The target is a STAS/SEC14 domain-containing protein from Pontibacter. Its site is a largely helical face, with a nonpolar middle bordered by charged residues and a strand near the N-terminus.

Target sequence: MPELRIIYQSDHFKIEADDALAYVRTEWLHPVDDEQFMLESMRSHATVTATRAEKMLMNAEFVSAVSPVTKDWLANIYYDLFTHTSLKKMARVMPDNLFRKLAMESVVARAEATDELTYEIRDFPSEEEAVNWLLER

Starting minibinder, 88 residues: MKSFKEKAAEIREEVYEAVREFKKIEEPNDDEDKSLEFRMVLLASELYRYYKKHGAGNEESKRRFERILGLIAESLFLVNQEVLERRR

Predicted structure:
């Protein structure tokens, strides 16, 4: 089981790490606007870079709809930036809402279409399942 | 047209300058924190776009890109720690 220390916390976003496991956990605590979404997304990348994490969990259960411009930034830039880190696995815990889930899946499908990502992304309905995948061999 | 080496050097200097200006602020407010943080988002995005057009496929350019992206990441991580210290 991870032993988490807090790296960052606000009313809307939390980042935690377990250095021994090379593991970073991020969590959206409630919806945010597009600018804040981009900022917190980059903060997670900065944390993975600084901790040399190999495993990242993104708890996106409360992620709301983002603009087309933000979706383009995610698909064309954000996910690609992780190829330049130590990251090997990214697990996303998806919202229950089907529309939001499909939108999030669509963005990653775009990022993966280039076949240039050096790490694996998987989506899960629960954090327990996500953690089990991240920590297996 | 600037080379990736020249563009990367400019972005590196913009990162240092932004951090220096931020450190001059004795008690940064939320807007000042966000201003620095979002400037780092924009600089990382600009760096990546330029790297993809002008540096991809070149190992020296890749090392340079990753070094500067790491500098940007460290700058964001520094703000994370300062925000935590200000909250009790």
């Amino acid at each position: 089981m991870p032993e988490l220390r807090i790296i960052y916390q606000s009313d809307h976003f939390k980042i935690e790490a377990d250095d021994a496991l090379a593991y970073v956990r991020t969590e959206w605590l409630h919806p945010v606007d597009d600018e804040q979404f981009m900022l917190e997304s980059m903060r997670s990348h900065a944390t993975v870079t600084a901790t040399r994490a190999e495993k990242m969990l993104m708890n996106a259960e409360f992620v709301s709809a983002v603009s087309p411009v933000t979706k383009d930034w995610l698909a064309n830039i954000y996910y690609d930036l992780f190829t330049h880190t130590s990251l090997k696995k990214m697990a996303r815990v998806m919202p229950d809402n089907l529309f939001r889930k499909l939108a999030m899946e669509s963005v990653v499908a775009r990022a993966e279409a280039t076949d240039e990502l050096t790490y694996e992304i998987r989506d899960f309905p629960s954090e327990e399942e996500a953690v089990n995948w991240l920590l297996e061999r | 047209m600037k080379s990736f080496k020249e563009k990367a050097a400019e972005i590196r200097e913009e990162v240092y300058e932004a951090v220096r200006e931020f450190k001059k602020i004795e008690e940064p407010n939320d807007d000042e924190d966000k201003s620095l943080e979002f400037r780092m988002v924009l600089l990382a995005s600009e760096l990546y776009r330029y790297y993809k057009k002008h540096g991809a496929g070149n190992e020296e350019s890749k090392r340079r890109f990753e070094r500067i992206l790491g500098l940007i990441a460290e700058s964001l991580f520094l703000v994370n720690q300062e925000v935590l210290e200000r909250r009790r």

All structures were computed, and every statement about binding is a prediction drawn from a modelled interface rather than a measurement.

The starting binder, the first baseline, lay against the site with its second and third helices. From helix 2, V41 rested on target M38 and M42, S45 hydrogen-bonded to target W73, and E37 paired with target R43. From helix 3, A73 and L76 met the target around A46.

The first design made the edit K52Y in helix 2, where the lysine formed a salt bridge with target E116. The predicted effect on binding was strongly unfavorable. The variant could not be placed reliably on the target, so its contacts were unknown. Losing the charge pair was a plausible cause, though the bulk of the ring may also have mattered.

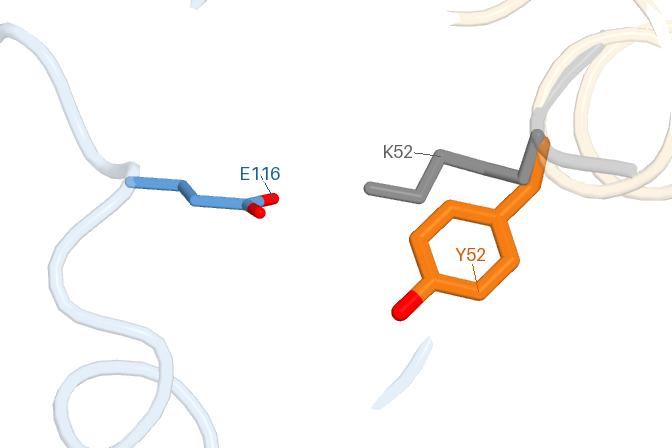
K52Y laid onto the earlier design's pose near target E116, with the old side chain gray, the new one orange and the target's residues blue. The close-ups each come from a single predicted structure, whose polar contacts are dashed; the discussion ignores those that don't recur across predictions.

N80S shortened a helix 3 asparagine that lay against target Y8 and R43 and hydrogen-bonded to the arginine. With serine in place, the target was predicted to be engaged far better than by the baseline. Serine kept the bond to R43 without leaning on Y8, and binder K34 came to rest on target Q36. A smaller polar group may have let the helices settle more comfortably. N80S was carried forward as the new baseline.

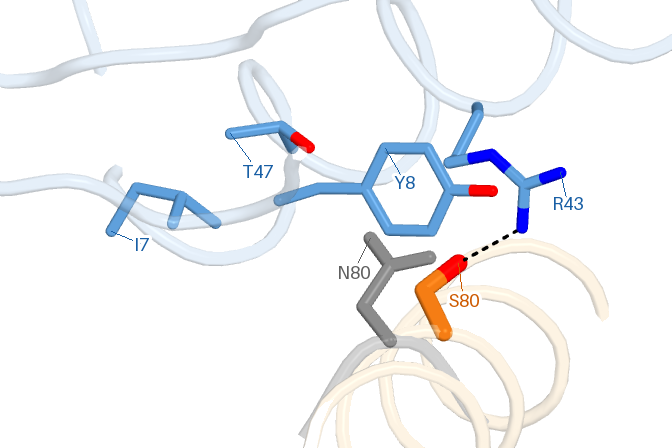
N80S with target I7, Y8, R43 and T47.

Y48F removed the hydroxyl from a helix 2 tyrosine that touched target I77, D80 and L81 and hydrogen-bonded to that aspartate. Set against the baseline, the variant was modelled as a roughly equivalent binder and was not kept. Phenylalanine retained all three neighbors without the hydrogen bond, suggesting that the ring did most of the work.

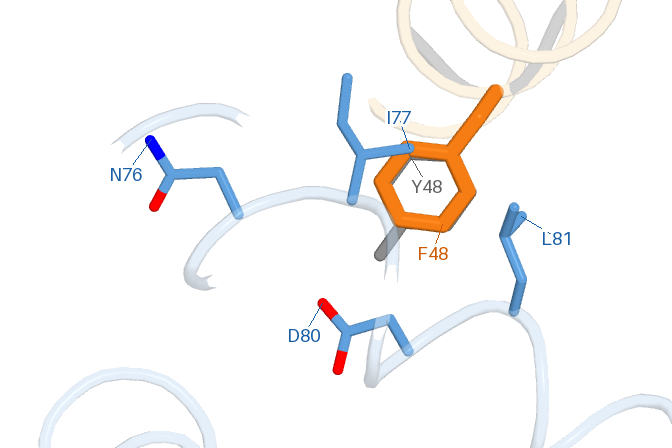
Y48F beside target N76, I77, D80 and L81.

F65L replaced a helix 3 phenylalanine that rested on target H84. The computed effect on binding was negligible, and the baseline stood. Leucine still met H84, as did binder K62 now, while packing was lost between binder K34 and target Q36 and between binder L69 and target H45. An aliphatic group apparently covered the histidine about as well as a ring.

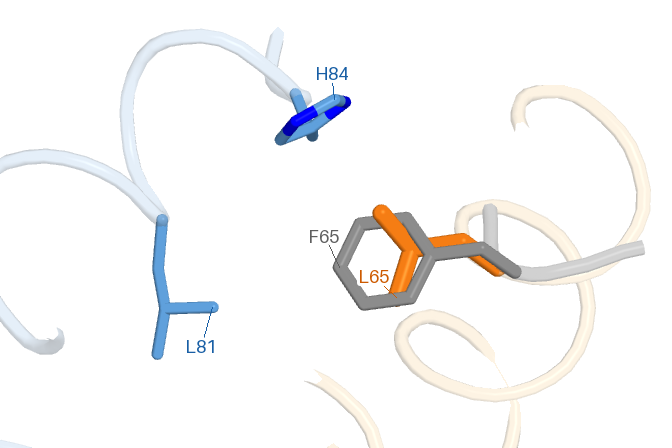
F65L near target L81 and H84.

S80T added a methyl group to the binder serine that touched and hydrogen-bonded to target R43. With threonine there, predicted engagement was about as good as the baseline's, and serine stayed. Threonine kept the bond and also reached target Y8. Since asparagine had touched Y8 too, its disadvantage more likely lay in its longer reach or amide geometry than in that contact.

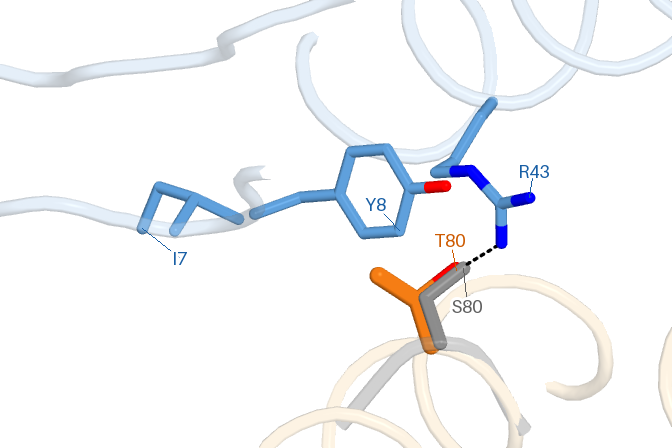
S80T with target I7, Y8 and R43.

F65E put a carboxylate in place of the binder ring lying on target H84. This variant was predicted to be a far weaker binder than the baseline. Glutamate found no lasting partner and the pose shifted. Binder E66 and K34 lost their hydrogen bonds to target H84 and Q36, and binder L69 left target H45. New links from binder Y48 to target H84 and binder K52 to target D80 did not compensate. Together with the leucine result, this suggested a need for nonpolar bulk at position 65.

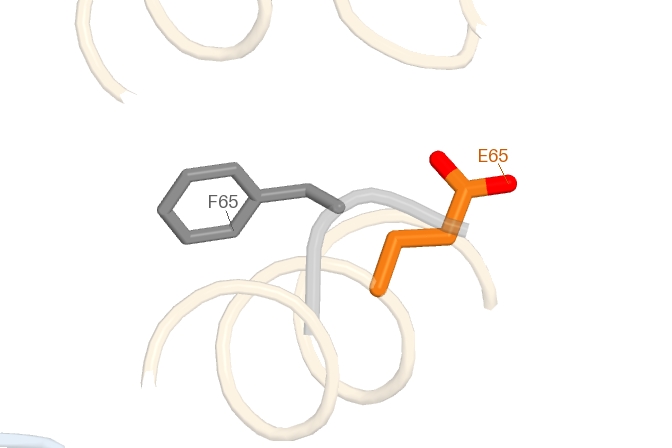
F65E, with the old binder laid onto the new pose and no target residue close enough to draw.

L69N introduced an amide where a helix 3 leucine contacted target H45, L81 and H84. Its predicted effect was essentially nil, and leucine was retained. Asparagine only grazed H45 and L81, so the leucine's packing apparently contributed less than its position suggested.

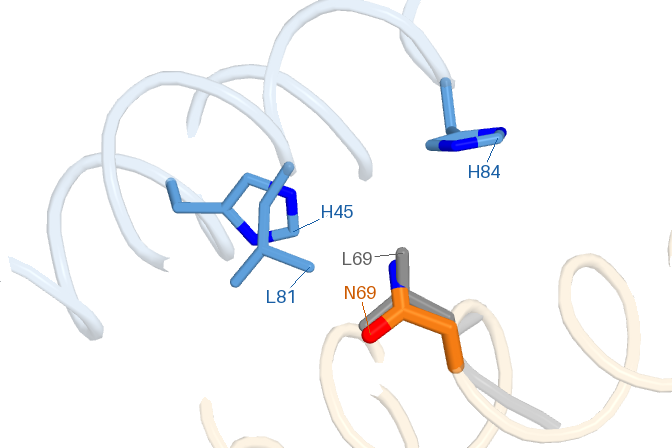
L69N among target H45, L81 and H84.

K34R exchanged a helix 2 lysine that lay against target Q36 and hydrogen-bonded to it. With arginine in place, the modelled target was held about as well as before, and the edit was not adopted. Arginine kept the hydrogen bond and added salt bridges to target D33 and E35. Farther off, binder Q81 bonded to the backbone of target I7, and binder L84 met target Y8. Surface charge pairs compete with water, which may explain why the new ones brought no clear gain.

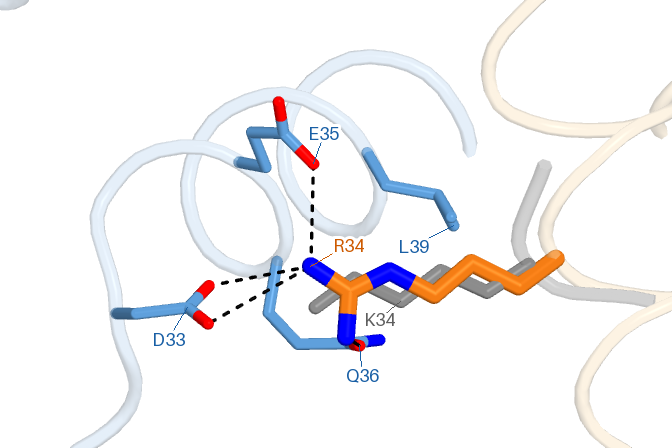
K34R with target D33, E35, Q36 and L39.

Q81I changed a helix 3 glutamine that only brushed target I7. The variant was computed to bind about as well as the baseline and was set aside. Isoleucine made no persistent target contact, so its nonpolar surface probably had nothing to cover.

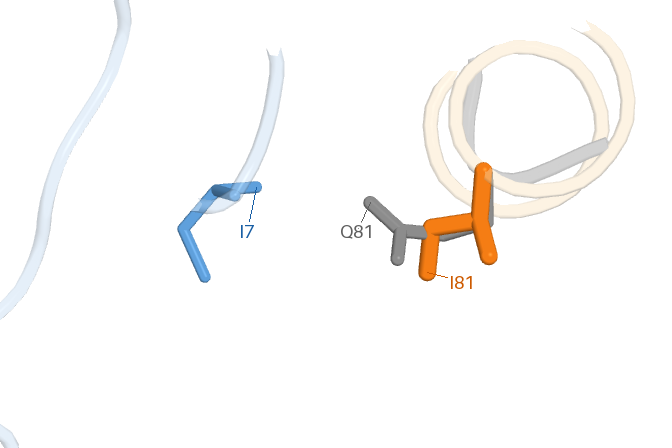
Q81I near target I7.

F77I removed a helix 3 ring that lay across target I7, T47 and A50. The expected effect on binding was neutral, leaving the baseline unchanged. Isoleucine settled on target A46, which binder L76 gave up, while binder K62 and L84 reached target H84 and Y8, respectively. This patch seemed to accept more than one arrangement of nonpolar side chains.

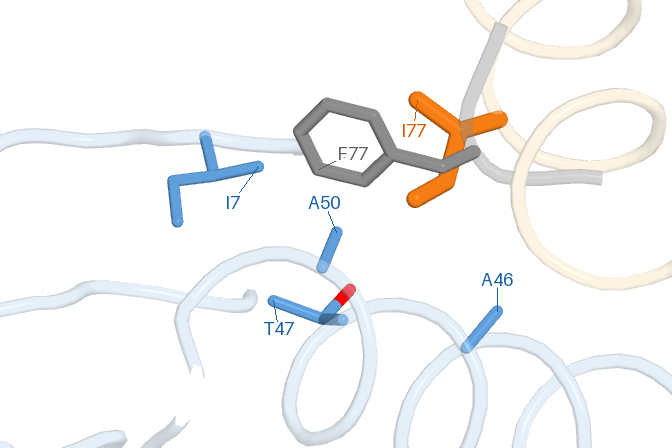
F77I with target I7, A46, T47 and A50.

Q81G deleted the binder side chain that skimmed target I7. With glycine there, the target was predicted to be engaged about as well as by the baseline, which stood. Glycine had no stable partner, and binder K34 stopped packing against target Q36. The glutamine evidently offered little to the interface.

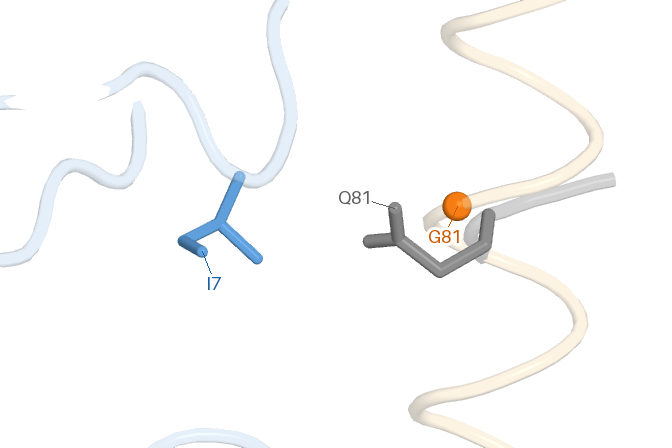
Q81G near target I7.

E66K reversed the charge of a helix 3 glutamate that touched and hydrogen-bonded to target H84. Against the baseline, the variant was a far weaker predicted binder. Lysine still touched H84 and formed a salt bridge with target D80, but the bond to the histidine was gone, and binder K34 lost its hold on target Q36. H84 probably favored a hydrogen-bond acceptor here, a role lysine cannot fill.

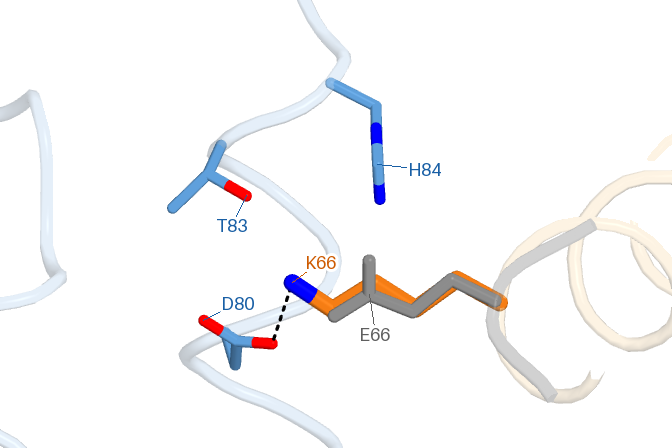
E66K with target D80, T83 and H84, the old binder laid onto the new pose.

Q81F placed an aromatic ring where the binder glutamine lightly touched target I7. The modelled effect on binding was unfavorable. The ring found no lasting target contact. Binder L84 gained target Y8, but binder K34 lost its hydrogen bond to target Q36 and binder L76 left target A46. Since isoleucine and glycine were tolerated, the larger ring may have disturbed the fit indirectly.

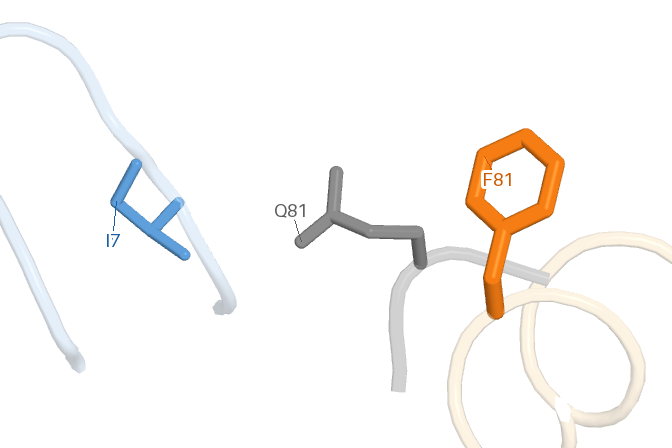
Q81F near target I7.

R87A trimmed an arginine in the binder's C-terminal loop that, in the baseline, just reached target Y8 and S10. With alanine in place, computed engagement was about the same, and arginine stayed. Alanine made no consistent target contact, and binder K34 no longer packed against target Q36. The arginine therefore seemed dispensable.

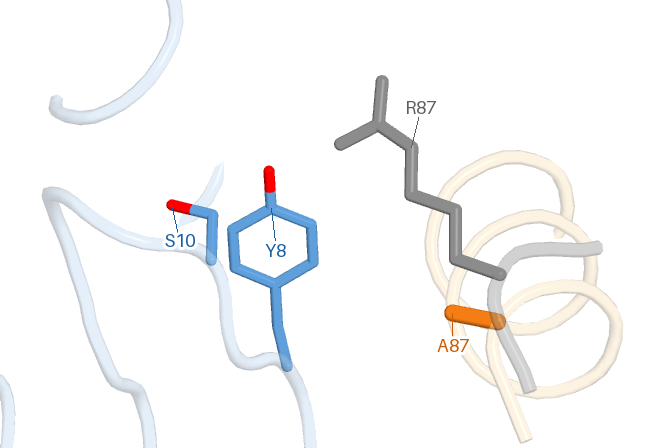
R87A beside target Y8 and S10.

V79S substituted a small polar residue for a helix 3 valine that had no regular contact with the target. The variant was predicted to be a stronger binder than the baseline. Serine had no such contact either, but nearby binder V83 now rested on target Y8, and binder L84 on target I6 and I7. Binder K34 and F38 lost packing against target Q36 and M38, respectively. The edit may have let the end of helix 3 lie closer to the target's strand. V79S joined N80S in the baseline.

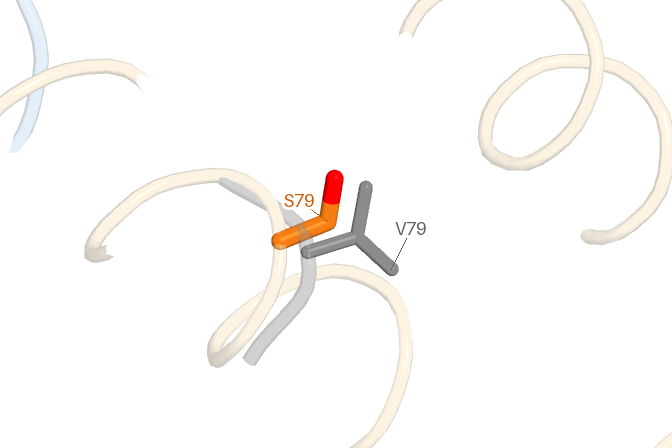
V79S, with no target residue close enough to draw.

V83E put a charge on the helix 3 position that now rested on target Y8. Its predicted effect on binding was unfavorable. Glutamate still touched Y8, but three binder-to-target links were lost: the K34 hydrogen bond to Q36, the E37 salt bridge to R43 and the packing of L76 on A46. Binder K34 paired with target E35 instead, and binder F38 and L69 met target M38 and H84. A carboxylate may have suited the tyrosine ring less well than valine did.

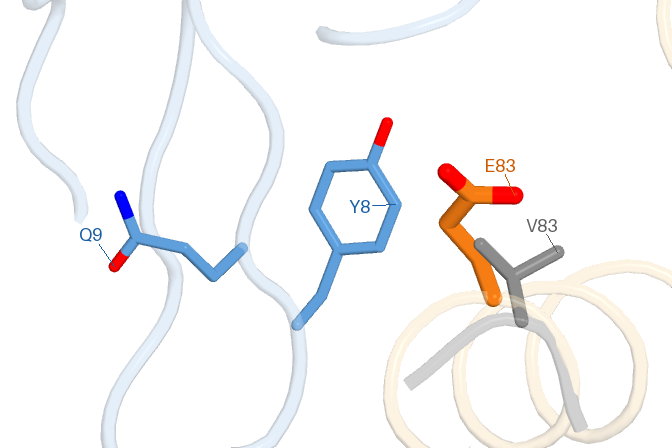
V83E with target Y8 and Q9.

L78Y enlarged a helix 3 leucine with no sustained target contact. With tyrosine there, the target was predicted to be engaged less well than by the baseline. Tyrosine also stayed clear of the target, yet the same contacts were gained and lost elsewhere as with V83E. The ring may have altered the binder's own packing, though nothing at the interface established that.

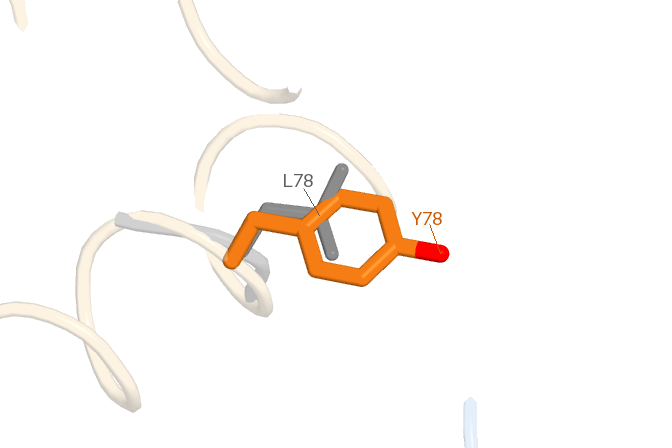
L78Y, with no target residue near enough to show.

E74A removed a helix 3 carboxylate that likewise had no stable partner on the target. Set against the baseline, the variant was computed to be a weaker binder. Alanine gained no partner, and the rearrangement seen with V83E and L78Y appeared again. Local contacts did not explain the result. The repetition suggested a delicately balanced fit that unrelated edits could tip the same way, which also made the chemical explanation for V83E less certain.

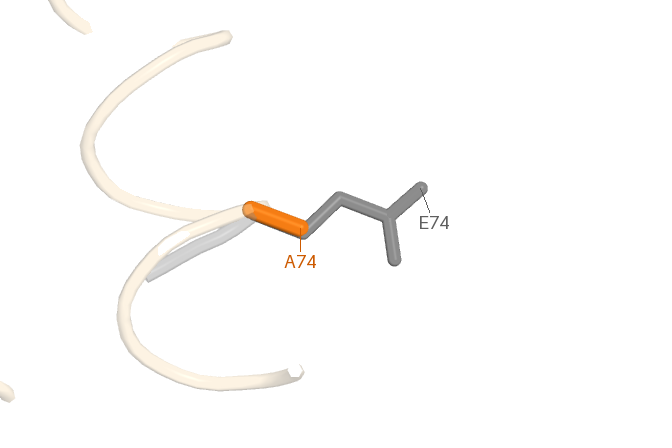
E74A, with no target residue within drawing range.

The best design overall carried N80S and V79S, and was predicted to bind far better than the starting binder, with a confidently modelled interface.

Final sequence: MKSFKEKAAEIREEVYEAVREFKKIEEPNDDEDKSLEFRMVLLASELYRYYKKHGAGNEESKRRFERILGLIAESLFLSSQEVLERRR

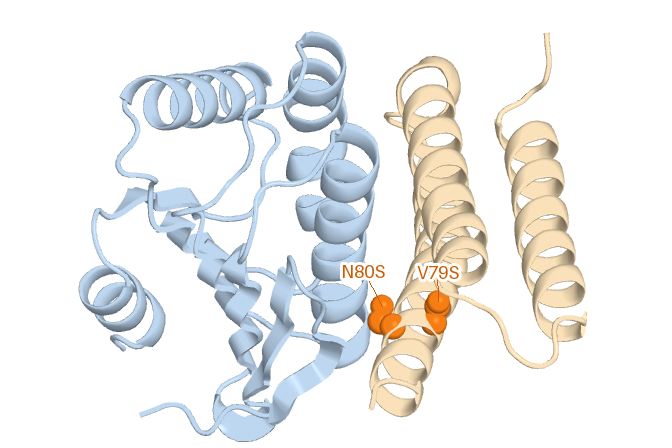
The whole final complex, target pale blue and binder pale orange, with the side chains changed by V79S and N80S as orange spheres.

For this target, the predictions favored two helices covering the nonpolar middle of the site, with specific polar partners around it. Binder V41, A73 and L76 supplied central packing, and E37 and S45 bonded to target R43 and W73, though none of these was edited. The clearest preferences were for a small hydroxyl side chain at binder position 80 facing target R43, lysine at 52 opposite target E116, and both a nonpolar residue at 65 and glutamate at 66 beside target H84. Either aromatic ring served at binder position 48, phenylalanine or isoleucine at 77, and lysine or arginine at 34, while 69 and 87 tolerated the edits tried.

Near the target's strand, the predictions favored serine over valine at binder position 79 and valine over glutamate at 83. They argued most strongly against tyrosine at 52, glutamate at 65 and lysine at 66. They also disfavored bulky rings at 78 and 81 and alanine at 74, so positions with little or no target contact still mattered to predicted binding.